Changing a nanobody against a Prevotellaceae sorting domain protein

The target is a secretion system C-terminal sorting domain-containing protein from Prevotellaceae, possibly just one domain of it: MRMPSATQVAADYEDRVVTVGISRYTGNVQVYVYDANGIVVGYTVSSISGSGTVTLDTSNLPQGDYTLCIILDNATYSGEFLI

The starting binder is a nanobody (VHH) of 126 residues: EVQLLESGGGLVQAGDSLRLSCAASGRTSSINAMGWFRQAPGKEREFVAAIRLVRGSTYYADSVKGRFTISRDNAKNTVYLQMNSLKPEDTAIYYCAAYTNILEDGLDDEEGYDYWGQGTQVTVSS

Here is the predicted structure of the unmutated complex.
Amino acid sequence: MRMPSATQVAADYEDRVVTVGISRYTGNVQVYVYDANGIVVGYTVSSISGSGTVTLDTSNLPQGDYTLCIILDNATYSGEFLI
Amino acid sequence: EVQLLESGGGLVQAGDSLRLSCAASGRTSSINAMGWFRQAPGKEREFVAAIRLVRGSTYYADSVKGRFTISRDNAKNTVYLQMNSLKPEDTAIYYCAAYTNILEDGLDDEEGYDYWGQGTQVTVSS
């Protein structure tokens, strides 16, 4: 029997919004968006109890390459996306 | 919603080359990677290759390394699979798939892909 026993984190970009989905996690979540020069251009912090989502509006960001970084109490996740 | 259209399949002889194309349409800005999977008759679908669209990082199944090359043309929302030195065991339906997760993991896992094409047949005769 396979069980999801670990924190699950996923993120997508759609309609000018980055959405981070988190499950099997309780704690703080920090979300950063960096531009191609490494400058923070988006940031939010939230608390998750069990599961939840965190969103960042990107409507004011120009077209280009970006890095998403998600910081949990015990782990960090990252990836690149285009706007 | 994203739609994927594969093309370029066909019947070739062992040792030949083919290039597959997969054109994405619709909400293509949500796509962060694209990949190819294949399914031979009587077998489970298996990973072939994937490419991340931002950095162009490529990933290959061991069975195709050195023979297949995945590439992208972001302006056309298209990825290509160049298949060289084809073998009869490469015979399969080849599927294009799109991956919308920003996070970098699991590109060889078909369950992580959100959109799939209808597939294109590649047949390699000896």

The site lies mostly on the target's strands, taking in V9 to E14, V18, D65 to L68, I70 and Y77 to L82, along with loop residues D15 and A36. It mixes hydrophobic side chains with acidic ones. Numbering runs sequentially along each chain and follows no antibody scheme.

Every structure and binding effect described here is a computational prediction, not a measurement. Each variant is built on and compared with the reference, the best design up to that point.

Which bin does I102K fall into: predicted stronger binding, weaker binding or no change? Weaker. In CDR3, the binder's I102 forms a backbone hydrogen bond with target A11 and lies against A11, D12, Y13, L68, G79 and F81. With lysine, the complex cannot be placed reliably. This largely hydrophobic patch probably suits a charged side chain poorly.

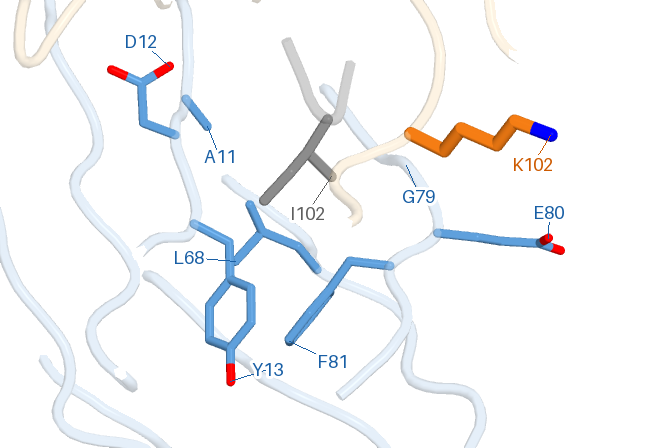
I102K beside target A11, Y13, L68 and F81, with the old side chain gray, the new one orange and the target's residues blue. Throughout, dashed lines are the polar contacts of just the one model drawn; some don't hold up in repeat predictions, and the text doesn't count them.

Is the variant with S30R and V54S predicted to bind more strongly or more weakly than the reference? Much more strongly. In CDR1, S30 only grazes target Y13, whereas arginine reaches target E14 and forms a salt bridge. In CDR2, serine replaces valine's packing against target D65 with a hydrogen bond, while staying against E80, F81 and L82. Both mutations give an acid a polar partner, though their shares of the gain are unknown. Both are carried forward.

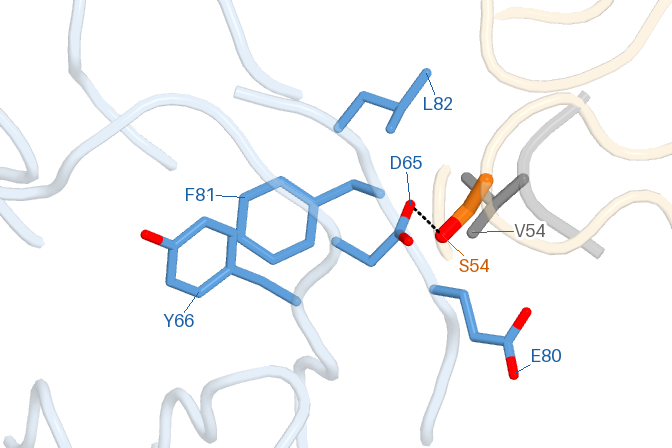
V54S with target D65, E80, F81 and L82.

With L103I swapped in, does the modelled binder hold the target any differently? Yes, it holds on better, and this becomes the reference. Both side chains at this CDR3 position rest on target A10, A11, I70, Y77 and S78, and only leucine reaches V9. The contacts alone do not explain the gain. Isoleucine branches nearer the backbone and favors an extended conformation, which may suit these strands.

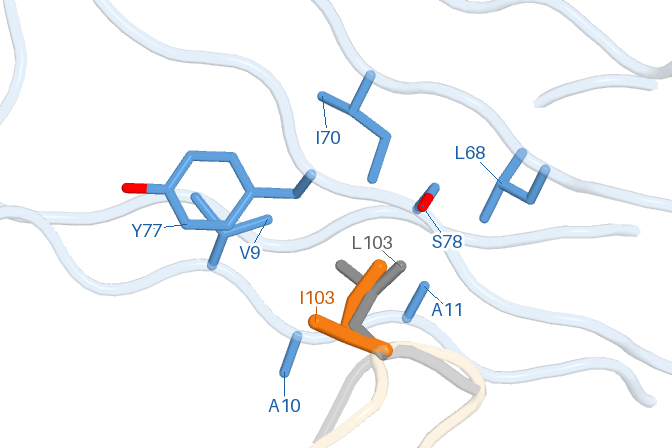
L103I with target V9, A10, A11, I70, Y77 and S78.

Where do R27H and S54I together belong: stronger, weaker or unchanged predicted binding? Weaker, by a wide margin. In CDR1, R27 forms a salt bridge with target E14, but the shorter, mostly uncharged histidine finds no lasting contact. I54 still touches target E80 and F81 but cannot make serine's hydrogen bond to D65. The binder's R52 also loses its hydrogen bond to the backbone of target E80, and its R55 comes away from D65.

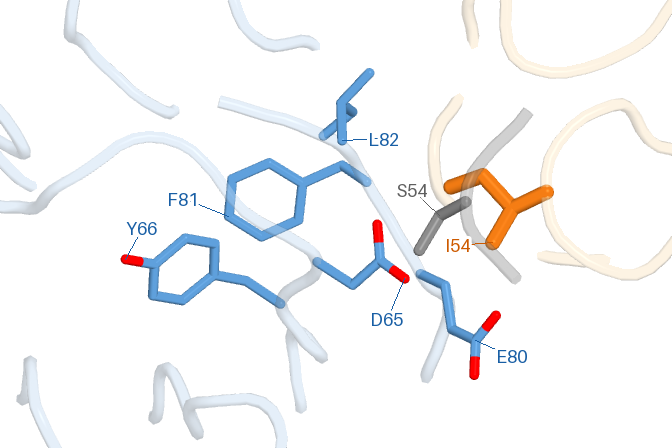
S54I with target D65, E80 and F81.

Is S54I alone expected to bind more strongly or more weakly than the reference? Far more weakly. Isoleucine lies against target E80, F81 and L82, but the D65 hydrogen bond goes, as do the same R52 and R55 contacts and the backbone bond between binder E104 and target S78. A larger, nonpolar residue seems to unsettle its neighbors. Since S54I suffices for a large loss, the cost of R27H remains unknown.

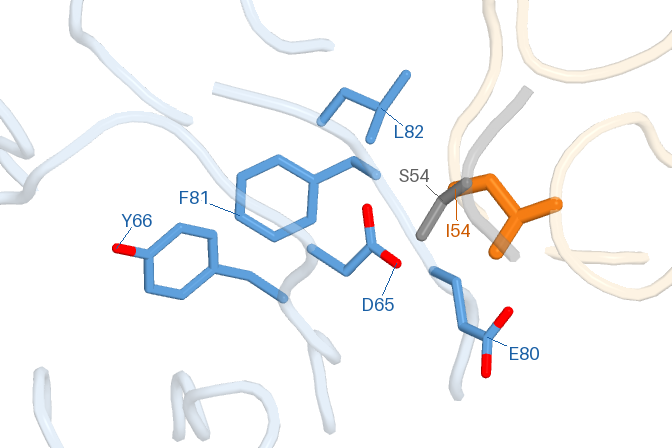
S54I with target D65, E80, F81 and L82.

Does T100I alter the binder's predicted hold on the target? Not really, and the reference stays. Threonine and isoleucine at this CDR3 position both just brush target A11 and D12, so the extra hydrophobic surface probably has little to rest on.

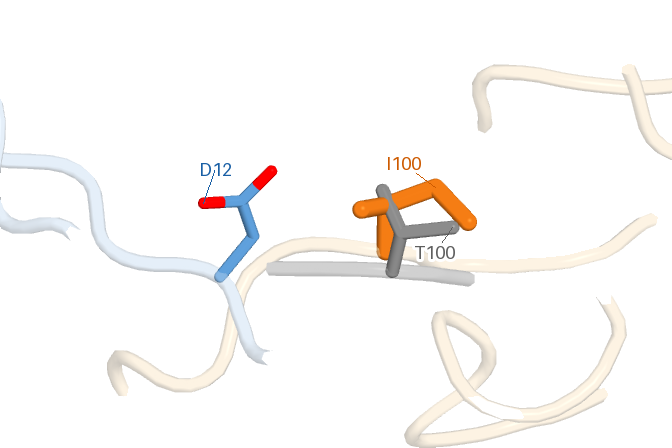
T100I near target D12.

How should R30S with I103L be sorted: predicted stronger, weaker or the same? Much weaker. Binder R30, which in this reference forms salt bridges with both target D12 and E14, becomes a serine that hardly reaches Y13. Leucine regains target V9, while binder R27 settles against E14 and R55 leaves D65. Leucine is already the less favored residue at 103, but this drop is larger than that difference, suggesting that the arginine matters too.

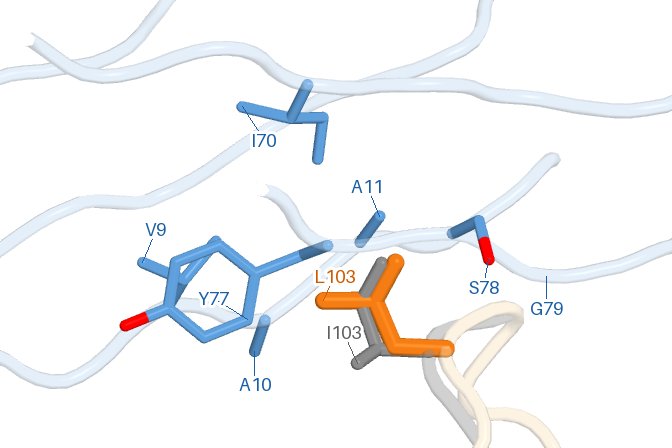
I103L with target V9, A10, A11, I70 and Y77.

Is the variant with T100D and N101Y a stronger or weaker binder in the prediction? Much weaker. In the reference, binder N101 sits on target A10 and hydrogen bonds to the backbone of A11, with T100 at the margin. The variant yields no dependable model of the complex. Aspartate may be repelled by target D12, or tyrosine may be too bulky beside the strand, and either could be responsible.

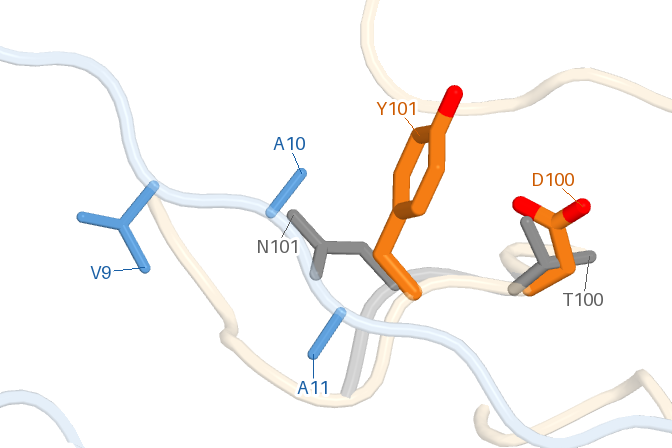
N101Y and T100D near target V9, A10 and A11.

If E104H goes in, is the binder expected to grip any differently? No, about the same, and the mutation is not kept. Histidine in this CDR3 position retains the hydrogen bond to target S78, which joins backbone to backbone and needs no particular side chain. Binder R52 loses its bond to the backbone of target E80 with no evident cost.

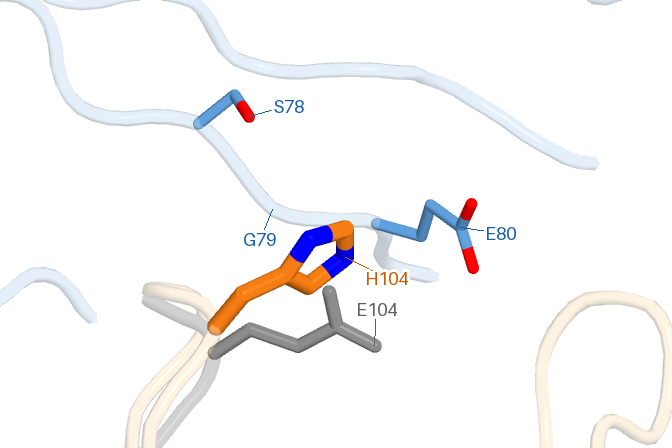
E104H with target S78, G79 and E80.

Does S54Y count as a predicted gain, a loss or no change? A large loss. Tyrosine still hydrogen bonds to target D65 and lies against D65 and E80, but it gives up F81. Elsewhere, binder R52 loses the E80 backbone, R55 leaves D65 and I103 leaves I70, although R27 gains packing on E14. A bond to D65 is evidently not enough. Taken with isoleucine, this suggests that position 54 needs to be small.

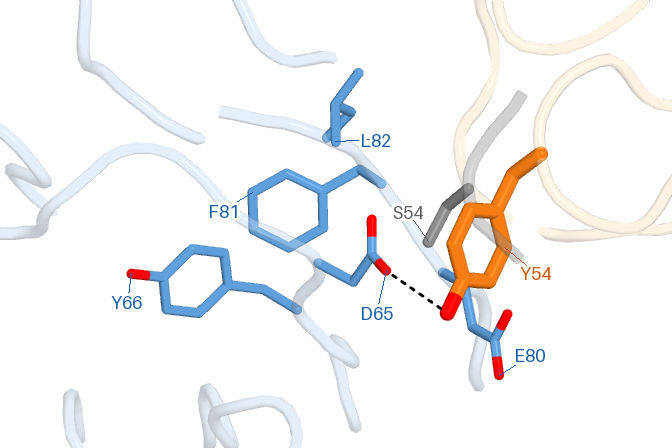
S54Y with target D65, E80, F81 and L82.

Do S29D and R52K together make a stronger or weaker predicted binder than the reference? Stronger, and both are carried forward. In CDR1, S29 only skims target Y13 and E14. Aspartate rests on both and hydrogen bonds to the backbone of target D15, despite sitting near that residue's negative charge. Binder R27 adds packing on E14 and a salt bridge with D15, which may offset the repulsion. In CDR2, K52 lacks arginine's bond to the target E80 backbone and scarcely meets that residue. The new contacts point toward CDR1, but neither mutation is tested alone.

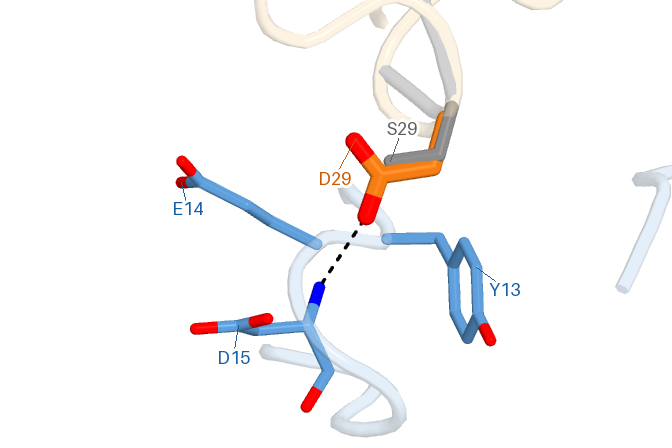
S29D with target Y13, E14 and D15.

Does the modelled hold change with N101E? Not appreciably, so asparagine stays. Glutamate keeps both the contact with target A10 and the hydrogen bond to the A11 backbone. Binder R30 loses its salt bridge with target D12, yet the position seems to accept either polar residue.

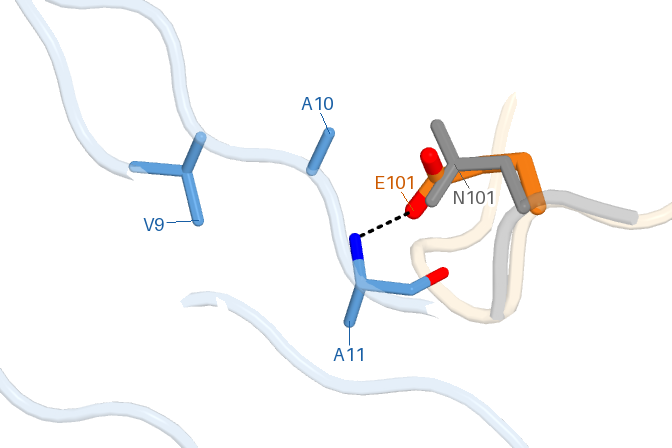
N101E with target V9, A10 and A11.

Which bin takes T100E with I103W: stronger, weaker or unchanged in the prediction? Weaker, and greatly so. No trustworthy arrangement of the complex emerges. Tryptophan may be too large for the place isoleucine fills against target A10, A11, I70, Y77 and S78, and glutamate would bring a negative charge near target D12. The two effects cannot be separated.

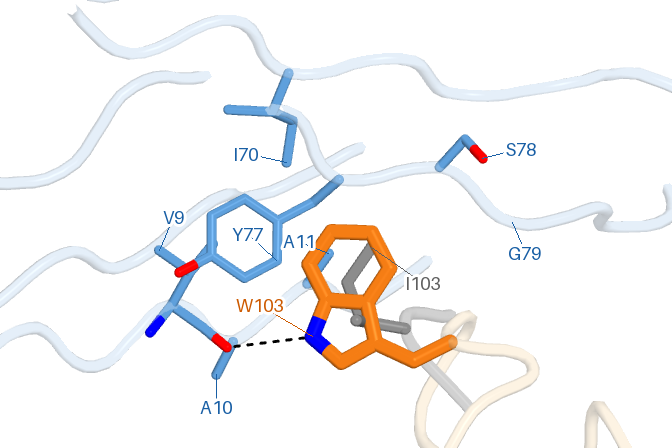
I103W with target A10, A11, I70, Y77 and S78.

Is the variant with S54I and I103L computed to bind more or less strongly than the reference? Far less strongly. Again I54 forfeits the hydrogen bond to target D65 and L103 picks up V9. CDR1 loosens too: R27 loses its packing on target E14 and its salt bridge with D15, and D29 leaves Y13. The result agrees with the earlier single mutations at both positions.

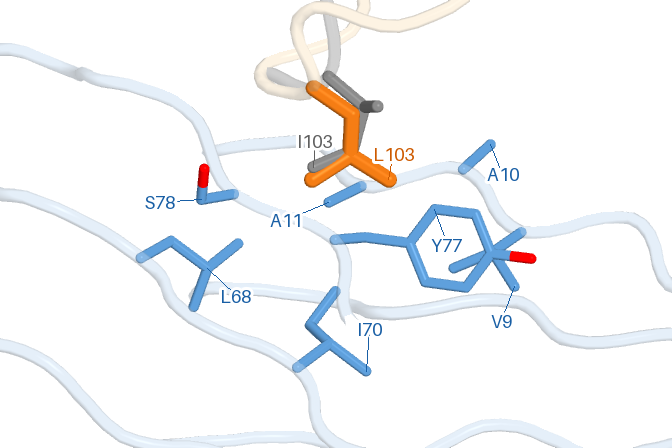
I103L with target V9, A10, A11, I70 and Y77.

With D29S and N101Y, is the predicted hold any different? Yes, it weakens sharply. Serine gives up aspartate's packing and its bond to the target D15 backbone, only grazing Y13. Tyrosine stays on target A10 but loses the hydrogen bond to A11. Binder R30 also loses its salt bridge with D12, and I103 comes off A10. Both variants containing Y101 fare badly, which makes tyrosine suspect, though each carries a second mutation.

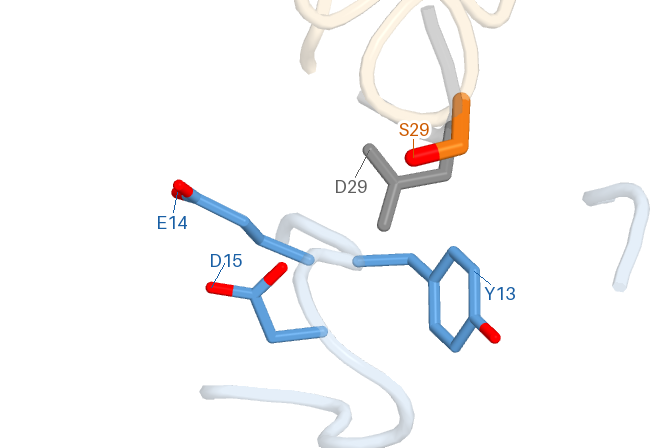
D29S with target Y13, E14 and D15.

Should E104A be filed under stronger, weaker or unchanged predicted binding? Unchanged, and the reference stands. In this reference, binder E104 no longer has a persistent contact with the target, and alanine makes none either. Binder I103 loses touch with target A10 at no clear cost. As with histidine, the side chain at 104 appears to matter little.

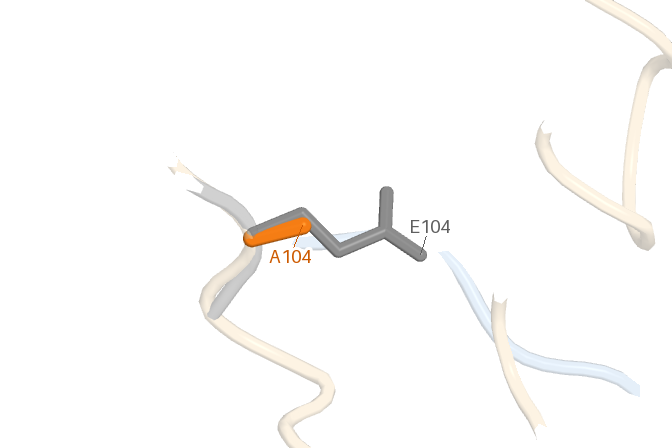
E104A, with no target residue close enough to be drawn.

Is N32K expected to be a stronger or weaker binder than the reference? Much weaker. In CDR1, N32 makes only glancing contact with target E80, F81 and L82, while lysine lies against F81 and forms no salt bridge with E80. The contacts do not account for so large a loss. A long, charged side chain may be hard to accommodate beside the aromatic ring.

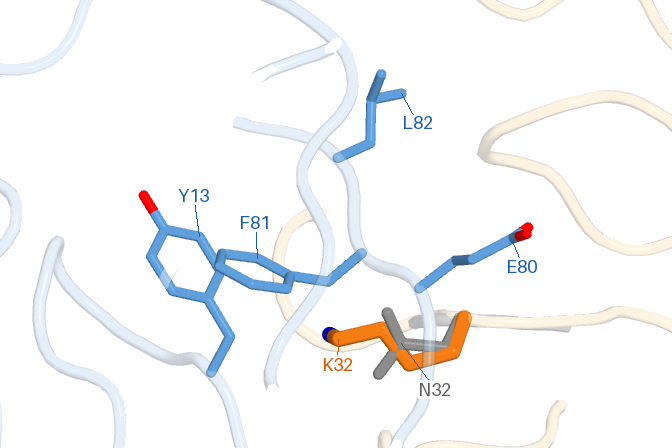
N32K with target Y13, E80, F81 and L82.

Do R55S and I102N change how the binder is predicted to hold on? Yes, it loses much of its hold, and the complex cannot be modelled with confidence. In CDR2, R55 lies against target D65 and E80 and forms a salt bridge with E80, which serine cannot supply. Asparagine puts a polar group where I102 meets target Y13, L68 and F81. Either could be damaging, though the second echoes I102K.

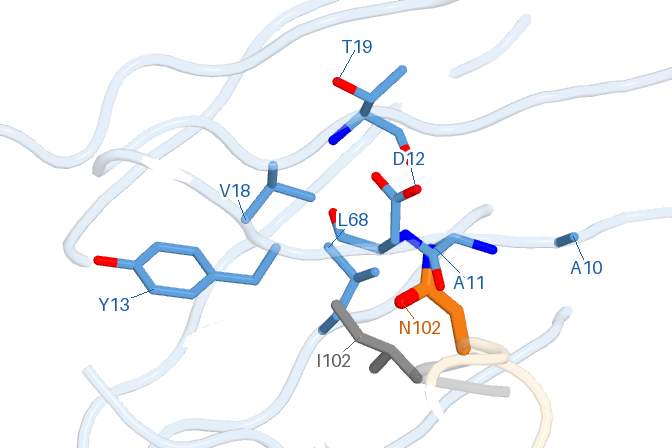
I102N, with the variant laid onto the earlier design's pose, beside target A11, D12, Y13 and L68.

The best design overall carries S29D, S30R, R52K, V54S and L103I. It is predicted to bind far more strongly than the starting nanobody, with a confidently modelled interface.

Its sequence is: EVQLLESGGGLVQAGDSLRLSCAASGRTDRINAMGWFRQAPGKEREFVAAIKLSRGSTYYADSVKGRFTISRDNAKNTVYLQMNSLKPEDTAIYYCAAYTNIIEDGLDDEEGYDYWGQGTQVTVSS

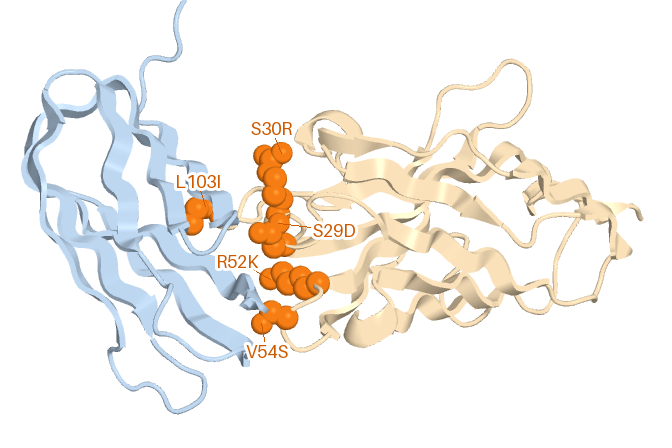
The whole final complex, with the target pale blue, the binder pale orange and the side chains that differ from the start as orange spheres.

For this target, the predictions favor a hydrophobic center with polar and charged contacts around it. In the binder's CDR3, they favor isoleucine at 102, against target Y13, L68 and F81 and paired with the A11 backbone, and isoleucine over leucine at 103, against I70 and Y77. Position 101 does equally well with asparagine or glutamate, both of which bond to the A11 backbone. Position 100 tolerates isoleucine, and 104 tolerates histidine or alanine.

Around that center, the favored design meets the target's acids with arginines: R27 for E14 and D15, R30 for D12 and E14, and R55 for E80. Binder D29 adds a bond to the D15 backbone. Support for these four comes from contacts and paired mutations only. At 54, the predictions favor a small serine that hydrogen bonds to target D65.

On single mutations, the predictions argue against isoleucine or tyrosine at binder position 54 and lysine at 32 or 102. Less certainly, because they appear only in pairs, they also argue against acids at 100, tyrosine at 101, asparagine at 102 and tryptophan at 103.